Client: The target is a bacterial DUF4911 domain-containing protein: MEKTKRFIMSREGIGFFKAILESYEEVALLTVLDGKRGDIQVIFPVCFEETVDGIIADMARFGIAFQEVADV
The starting antibody Fv, numbered sequentially along each chain, is: VH: QVQLQQSRAELARPGASVKMSCKASGYISTSYYYQWVKQRPGQALEWIGYIETSKDEVKNNQKFKDKATLTADKSSSTAYMQLSSLTSDDSAVYYCARGEDLQLYWGQGTTLTVSS VL: DIVLTQSPAILSVTPGDSVSLSCRASQSVNVKVHWYQQRSHESPRLLITYGHHLRSGIPSRFSGNGSGTDFTLNINSVETEDFGMYFCQQHDDDPDTFGGGTKLEIK

Predicted starting complex, target first:
Amino acid sequence: MEKTKRFIMSREGIGFFKAILESYEEVALLTVLDGKRGDIQVIFPVCFEETVDGIIADMARFGIAFQEVADV
Amino acid sequence: QVQLQQSRAELARPGASVKMSCKASGYISTSYYYQWVKQRPGQALEWIGYIETSKDEVKNNQKFKDKATLTADKSSSTAYMQLSSLTSDDSAVYYCARGEDLQLYWGQGTTLTVSS
Amino acid sequence: DIVLTQSPAILSVTPGDSVSLSCRASQSVNVKVHWYQQRSHESPRLLITYGHHLRSGIPSRFSGNGSGTDFTLNINSVETEDFGMYFCQQHDDDPDTFGGGTKLEIK
């Protein structure tokens, strides 16, 4: 069973987030929906939700600019 | 660039309370996290906790739960830490830090001396 | 609490030398290790996040590697401005904890 989160995030933030996710043995898949807008989707198994949420929270503590958005 | 200006050095007696401040300036931030750390002379940093000011959420190191109270004033871009029931073990330099654009900006530190 | 053990405690070098500083965690912290520099009488400065991600404005002579329990900070060709204390920090488990530090000093 999988969950999805969607964000608007800076290009630098997207690159950083992707690199971190790869370091965690790819616990989530990051897909760029619109690169110019920084629109991304993150898909992950429910069993990894705490890990993904922890990474997102840590990124916020380092001041990465992002906004979680709902599907349009 | 974000600049953090912390309040001046404090001299306090055992049993008292002090409240120190950390004022952010220089750039409108997309981050609302203010972290606090303690450093006694010649010792490692200790994480006290953070306040996330957009949601007024606080997370404390359990060691400091009854010692440190974290608050903020969003309108003045100022974070506060109150230390209560002071003892000589509370004598240290206290730093605030705030993340911005994959950087971590630190205040200059506030020295607290607790003497009998 | 997760204990971070840094070694050596003191590292004496001549400018131009290359050095490696060790940080070992008491249990796996995945890649959630961050490195800080603290020069004498200054606030800490974040160098590296998540084991190897160099922060903007930090010279490329700094690099990091490691995962799990063993992490290394490398300084290639030490400059005079690099002397001071170096701390590692973990964010994997509460509370956040720091290592005891390595002092990098001039020989």

Consultant: All structures here, and all verdicts on whether binding rises, falls or holds, are computed rather than measured.

Client: VH Tyr50 rests against target Arg61, and VH Asp101 shares a backbone hydrogen bond with target Gly63. Is VH p.Tyr50Leu/p.Asp101Pro expected to increase affinity?

Consultant: No, a decrease is expected, and the variant cannot be placed reliably. Leucine lacks the aromatic face and proline the backbone NH, so either could be responsible.

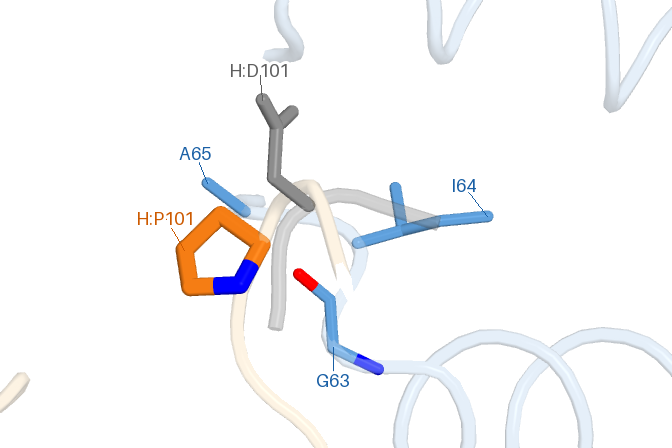
VH p.Asp101Pro overlaid on the earlier pose near Gly63, Ile64 and Ala65, with old side chain gray, new orange and target blue. These views use one predicted model apiece and draw its polar contacts as dashes; a bond that most other predictions lack is treated as absent in the text.

Client: VH Gly99 grazes target Arg61, Phe62 and Gly63. In which direction does VH p.Gly99Gln push binding?

Consultant: Downward, by prediction, again without a trustworthy pose. Glutamine may be too bulky here.

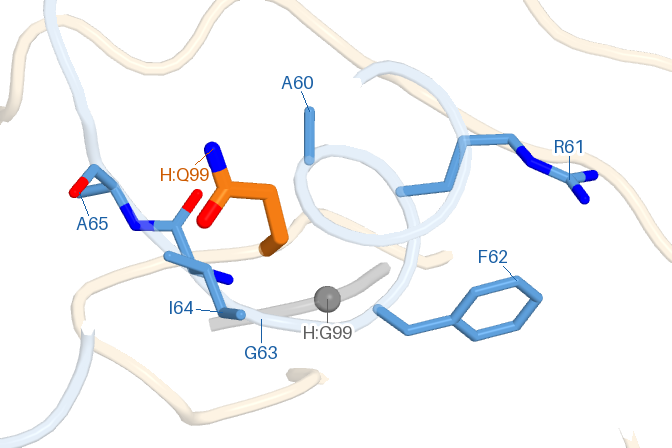
VH p.Gly99Gln beside target Ala60 through Ala65.

Client: VL His52 only brushes target Ser23. Does VL p.His52Phe leave binding intact?

Consultant: Yes, and it is predicted to improve it, so this becomes the parent sequence. VL Phe52 finds no stable partner, leaving the gain without a direct explanation. Elsewhere, VH Gln35 engages target Arg61 more fully.

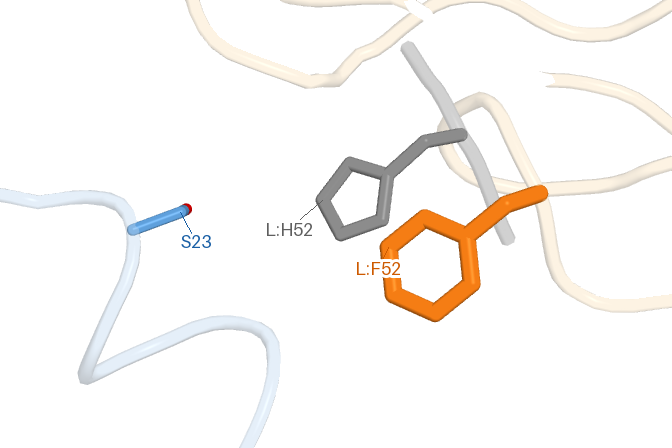
VL p.His52Phe near target Ser23.

Client: VH Gly99 skims target Arg61 through Gly63, and VL Val31 lies against target Ser23. True or false: VH p.Gly99Ser/VL p.Val31Arg strengthens binding.

Consultant: False; modelled binding weakens. VH Ser99 and VL Arg31 hydrogen-bond to the backbones of target Arg61 and Ser23 respectively, but VL Lys32 loses its packing on target Asp58. The two mutations' effects cannot be separated here.

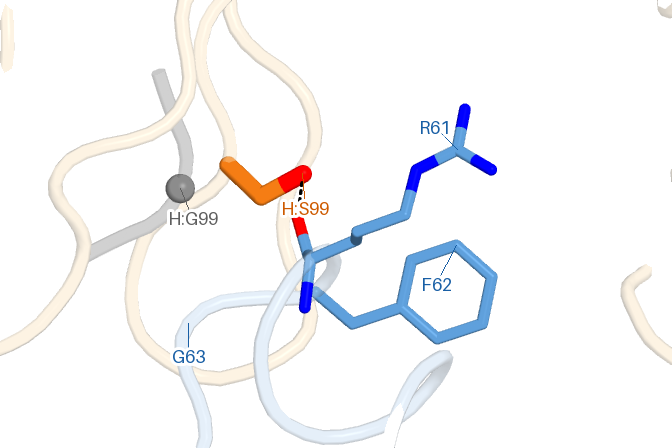
VH p.Gly99Ser beside target Arg61, Phe62 and Gly63.

Client: VH Leu102 contacts target Glu12, Gly63 and Ile64, while VL Lys32 leans on target Asp58. Is VH p.Leu102Ile/VL p.Lys32Phe expected to raise affinity?

Consultant: No, a drop is expected. VH Ile102 loses target Ile64, and VL Phe32 adds target Ile20 but removes a positive charge beside Asp58. Either could hurt.

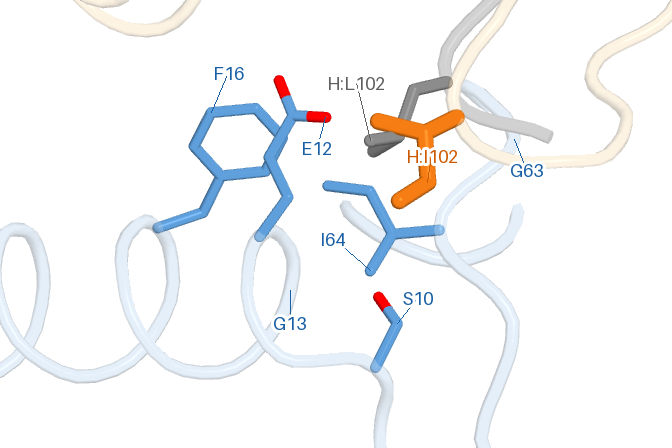
VH p.Leu102Ile among target Glu12, Phe16, Gly63 and Ile64.

Client: With VL Lys32 against target Asp58, which way does VL p.Lys32Asp push binding?

Consultant: Downward, in the prediction. VL Asp32 puts one negative charge close to another, so repulsion is the likely cause.

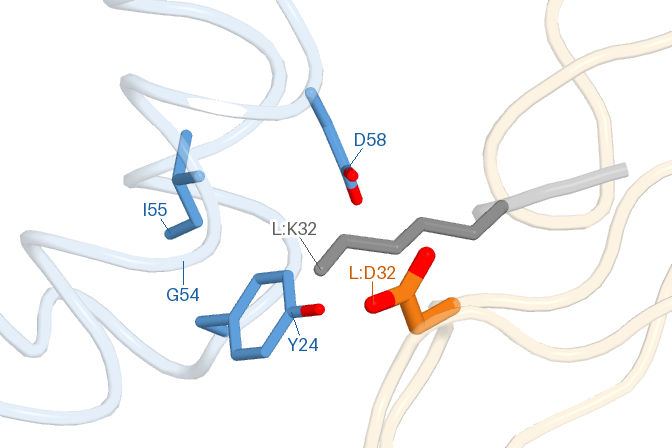
VL p.Lys32Asp near target Tyr24 and Asp58.

Client: VL His91 hydrogen-bonds to target Asp58 and nestles against it and Phe62. Does VL p.His91Phe preserve binding?

Consultant: Yes, predicted binding is essentially untouched, and the parent sequence stays. VL Phe91 keeps only the packing on Asp58, but VL Lys32 gains a salt bridge to that residue, perhaps compensating.

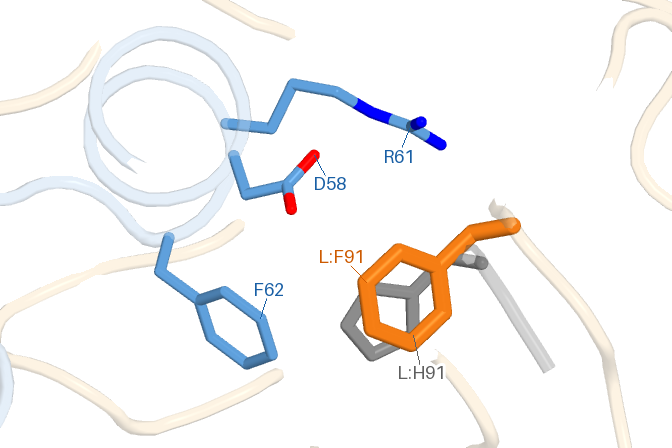
VL p.His91Phe near target Asp58, Arg61 and Phe62.

Client: Back to VL Lys32, beside target Asp58. True or false: VL p.Lys32Phe alone strengthens binding.

Consultant: False; computed binding is weaker. The ring touches target Ile20, Tyr24 and Asp58, but that extra packing apparently cannot replace the charge.

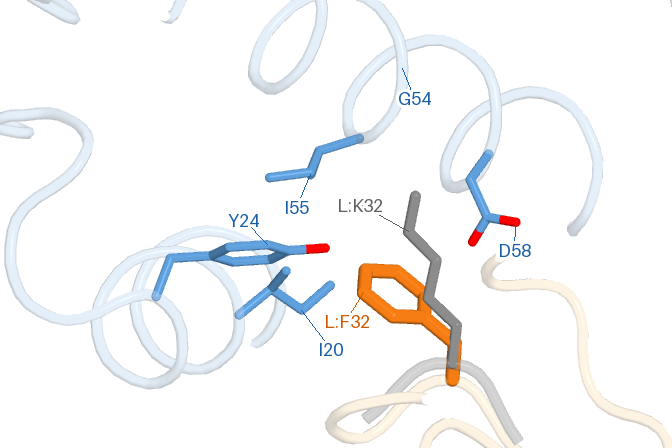
VL p.Lys32Phe among target Ile20, Tyr24 and Asp58.

Client: At that same Asp58 contact, is VL p.Lys32Arg expected to increase affinity?

Consultant: Yes, an increase is expected, and it joins the parent sequence. VL Arg32 forms a salt bridge with target Asp58, and both packs against and hydrogen-bonds to target Tyr24. Keeping the charge while adding reach and donors probably outweighs its closeness to positive target Arg61.

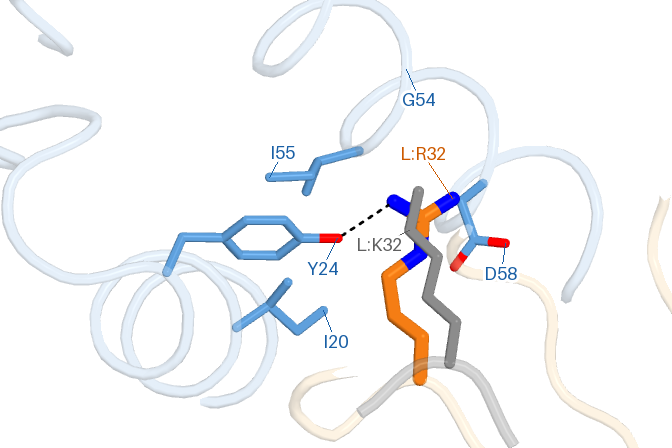
VL p.Lys32Arg near target Tyr24, Gly54 and Asp58.

Client: VL Asp96 forms a salt bridge with target Arg61. Where does VL p.Asp96Trp take binding?

Consultant: Downward, as modelled. Tryptophan lies against Arg61, but the pose shifts and VH Gln35 loses its hold on that arginine. Arg61 seems to need its polar partners.

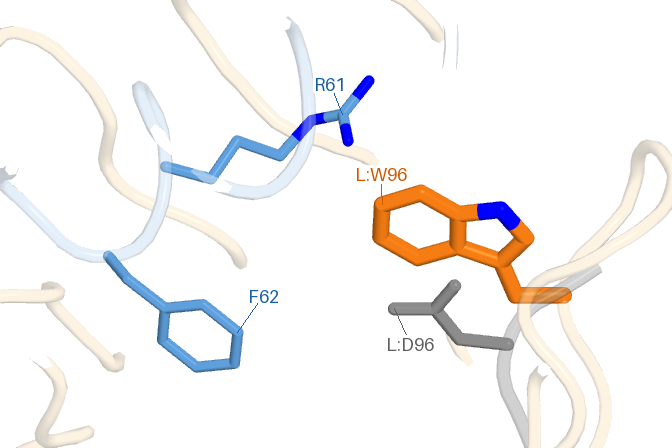
VL p.Asp96Trp near target Arg61 and Phe62.

Client: VH Gly99 and VH Asp101 both lightly touch the target around Gly63. Does VH p.Gly99Ser/p.Asp101Asn leave binding intact?

Consultant: No, it is predicted to impair it. VH Ser99 contacts target Arg61 and Phe62, and VH Asn101 makes a backbone hydrogen bond with target Gly63. These gains do not explain the decline, though serine features in an earlier weaker pair too.

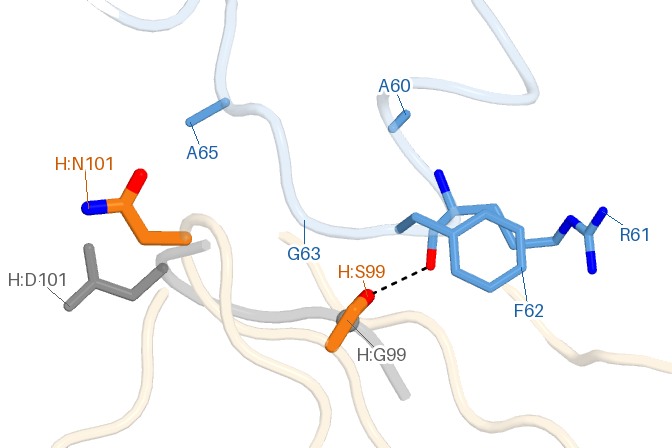
VH p.Gly99Ser/p.Asp101Asn beside target Arg61, Phe62 and Gly63.

Client: VH Asp101 skims target Gly63, and VL Val31 rests on target Ile20 and Ser23. True or false: VH p.Asp101Asn/VL p.Val31Arg strengthens binding.

Consultant: True, predicted binding improves, and both enter the parent sequence. VH Asn101 bonds through its backbone to target Gly63 and touches target Glu12, which an aspartate might repel. VL Arg31 hydrogen-bonds to Ser23 and lies against target Tyr24. Neither can claim sole credit.

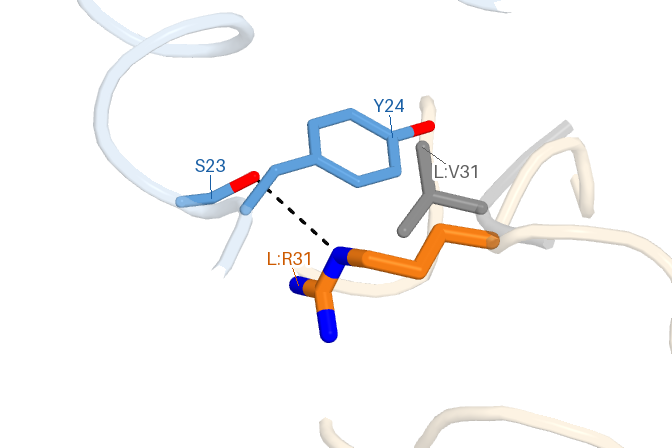
VL p.Val31Arg near target Ser23 and Tyr24, with the old binder overlaid on the new pose.

Client: Given those contacts with target Ser23 and Tyr24, is VL p.Arg31Leu expected to raise affinity?

Consultant: No, a decrease is expected. Leucine settles against target Ala19 and Ser23, giving up the hydrogen bond and Tyr24. A long polar side chain probably suits this spot better.

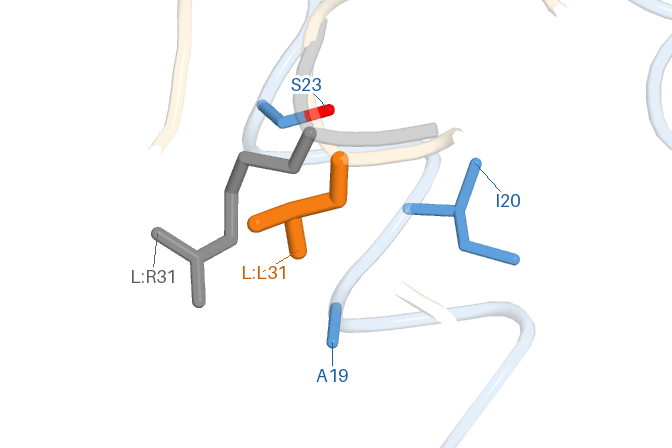
VL p.Arg31Leu near target Ala19, Ile20 and Ser23, with the old binder overlaid on the new pose.

Client: VH Tyr32 has no consistent target contact, while VH Tyr33 covers target Ala60 and Arg61. In which direction does VH p.Tyr32Glu/p.Tyr33Phe push binding?

Consultant: Nowhere much, by prediction, so the parent sequence stands. VH Glu32 also lacks a partner, and VH Phe33 keeps both contacts, suggesting the hydroxyl is dispensable.

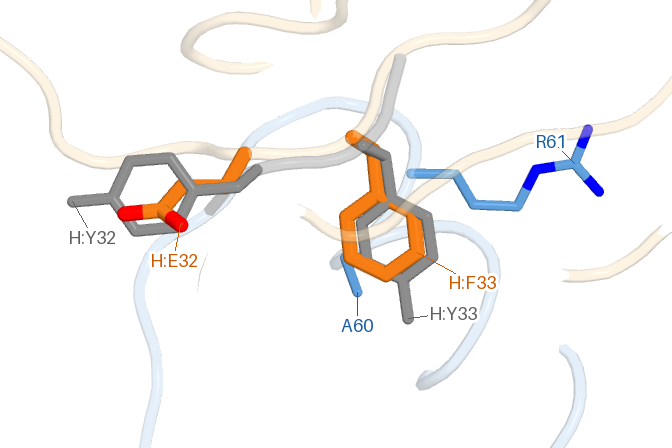
VH p.Tyr32Glu/p.Tyr33Phe with target Ala60 and Arg61.

Client: VH Gly99 still grazes target Arg61 through Gly63. Does VH p.Gly99Ser alone leave binding intact?

Consultant: No, modelled binding suffers. Serine presses on target Phe62, which loses its backbone bond with VH Glu100 and its contact with VL Leu46. With glutamine also unfavorable, this position seems to need glycine's small size or flexibility.

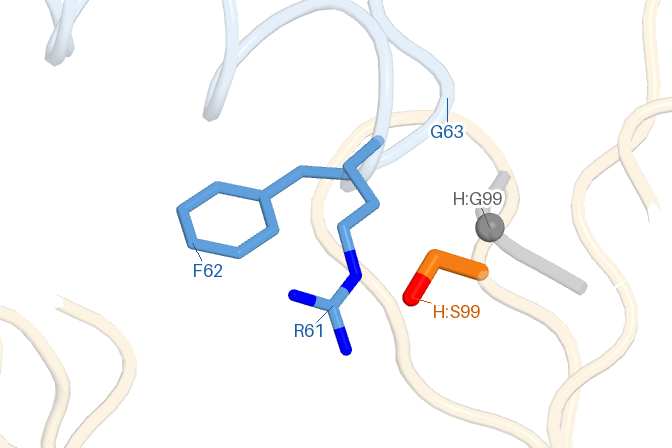
VH p.Gly99Ser near target Arg61, Phe62 and Gly63.

Client: VL Tyr50 sits among target Phe16, Ile20, Ile55 and Asp58, hydrogen-bonding to Asp58. True or false: VL p.Tyr50Arg strengthens binding.

Consultant: False; predicted binding is far weaker. Arginine gains a salt bridge with Asp58 and a hydrogen bond to target Tyr24, but loses Phe16. This largely hydrophobic site probably suits a ring better than another positive charge near VL Arg32.

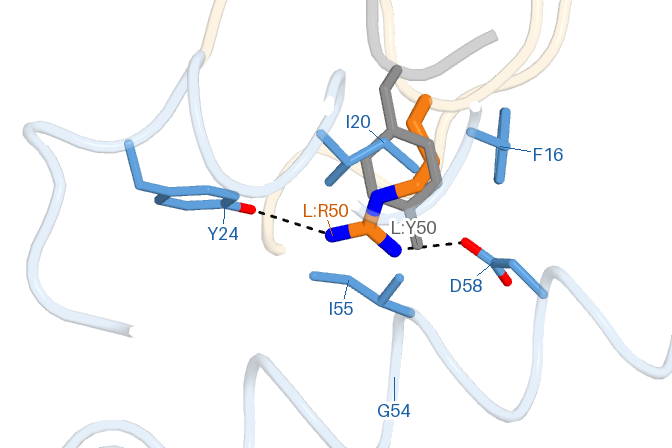
VL p.Tyr50Arg among target Phe16, Ile20, Tyr24, Ile55 and Asp58.

Client: Which design is best overall?

Consultant: The one carrying VH p.Asp101Asn/VL p.Val31Arg/p.Lys32Arg/p.His52Phe. It is predicted to bind far better than the start, with moderate confidence in the interface.
Its sequence is: VH: QVQLQQSRAELARPGASVKMSCKASGYISTSYYYQWVKQRPGQALEWIGYIETSKDEVKNNQKFKDKATLTADKSSSTAYMQLSSLTSDDSAVYYCARGENLQLYWGQGTTLTVSS VL: DIVLTQSPAILSVTPGDSVSLSCRASQSVNRRVHWYQQRSHESPRLLITYGFHLRSGIPSRFSGNGSGTDFTLNINSVETEDFGMYFCQQHDDDPDTFGGGTKLEIK

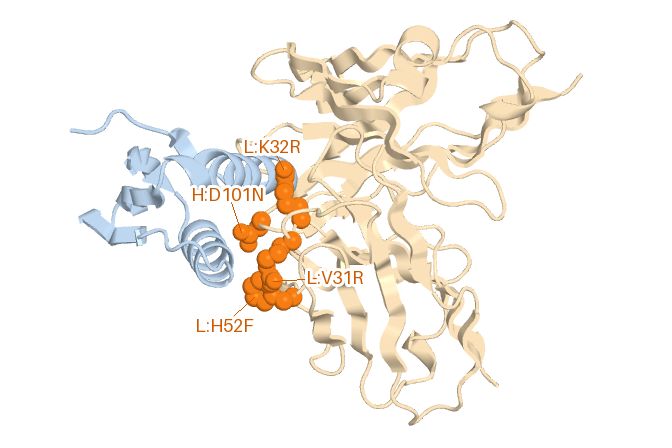
The final complex, target pale blue and binder pale orange, with mutated side chains as orange spheres.

Client: What does this target want from a binder?

Consultant: Around target Asp58, the predictions favor arginine at VL 32 and tyrosine at VL 50, whose ring also covers target Phe16, Ile20 and Ile55. VL Phe52 now borders that patch at Ile20, and VL Arg31 suits target Ser23 and Tyr24.

For target Arg61, they favor keeping acidic VL Asp96, hydrogen-bonding VH Gln35 and the rings at VH 33 and 50. Along target Phe62 and Gly63, they favor VH Gly99, with VH Glu100, Asn101 and Leu102 supplying backbone hydrogen bonds. Phenylalanine appears tolerated at VH 33 and VL 91.

They disfavor enlarging VH Gly99, aspartate or phenylalanine at VL 32, leucine at VL 31, tryptophan at VL 96 and, most strongly, arginine at VL 50.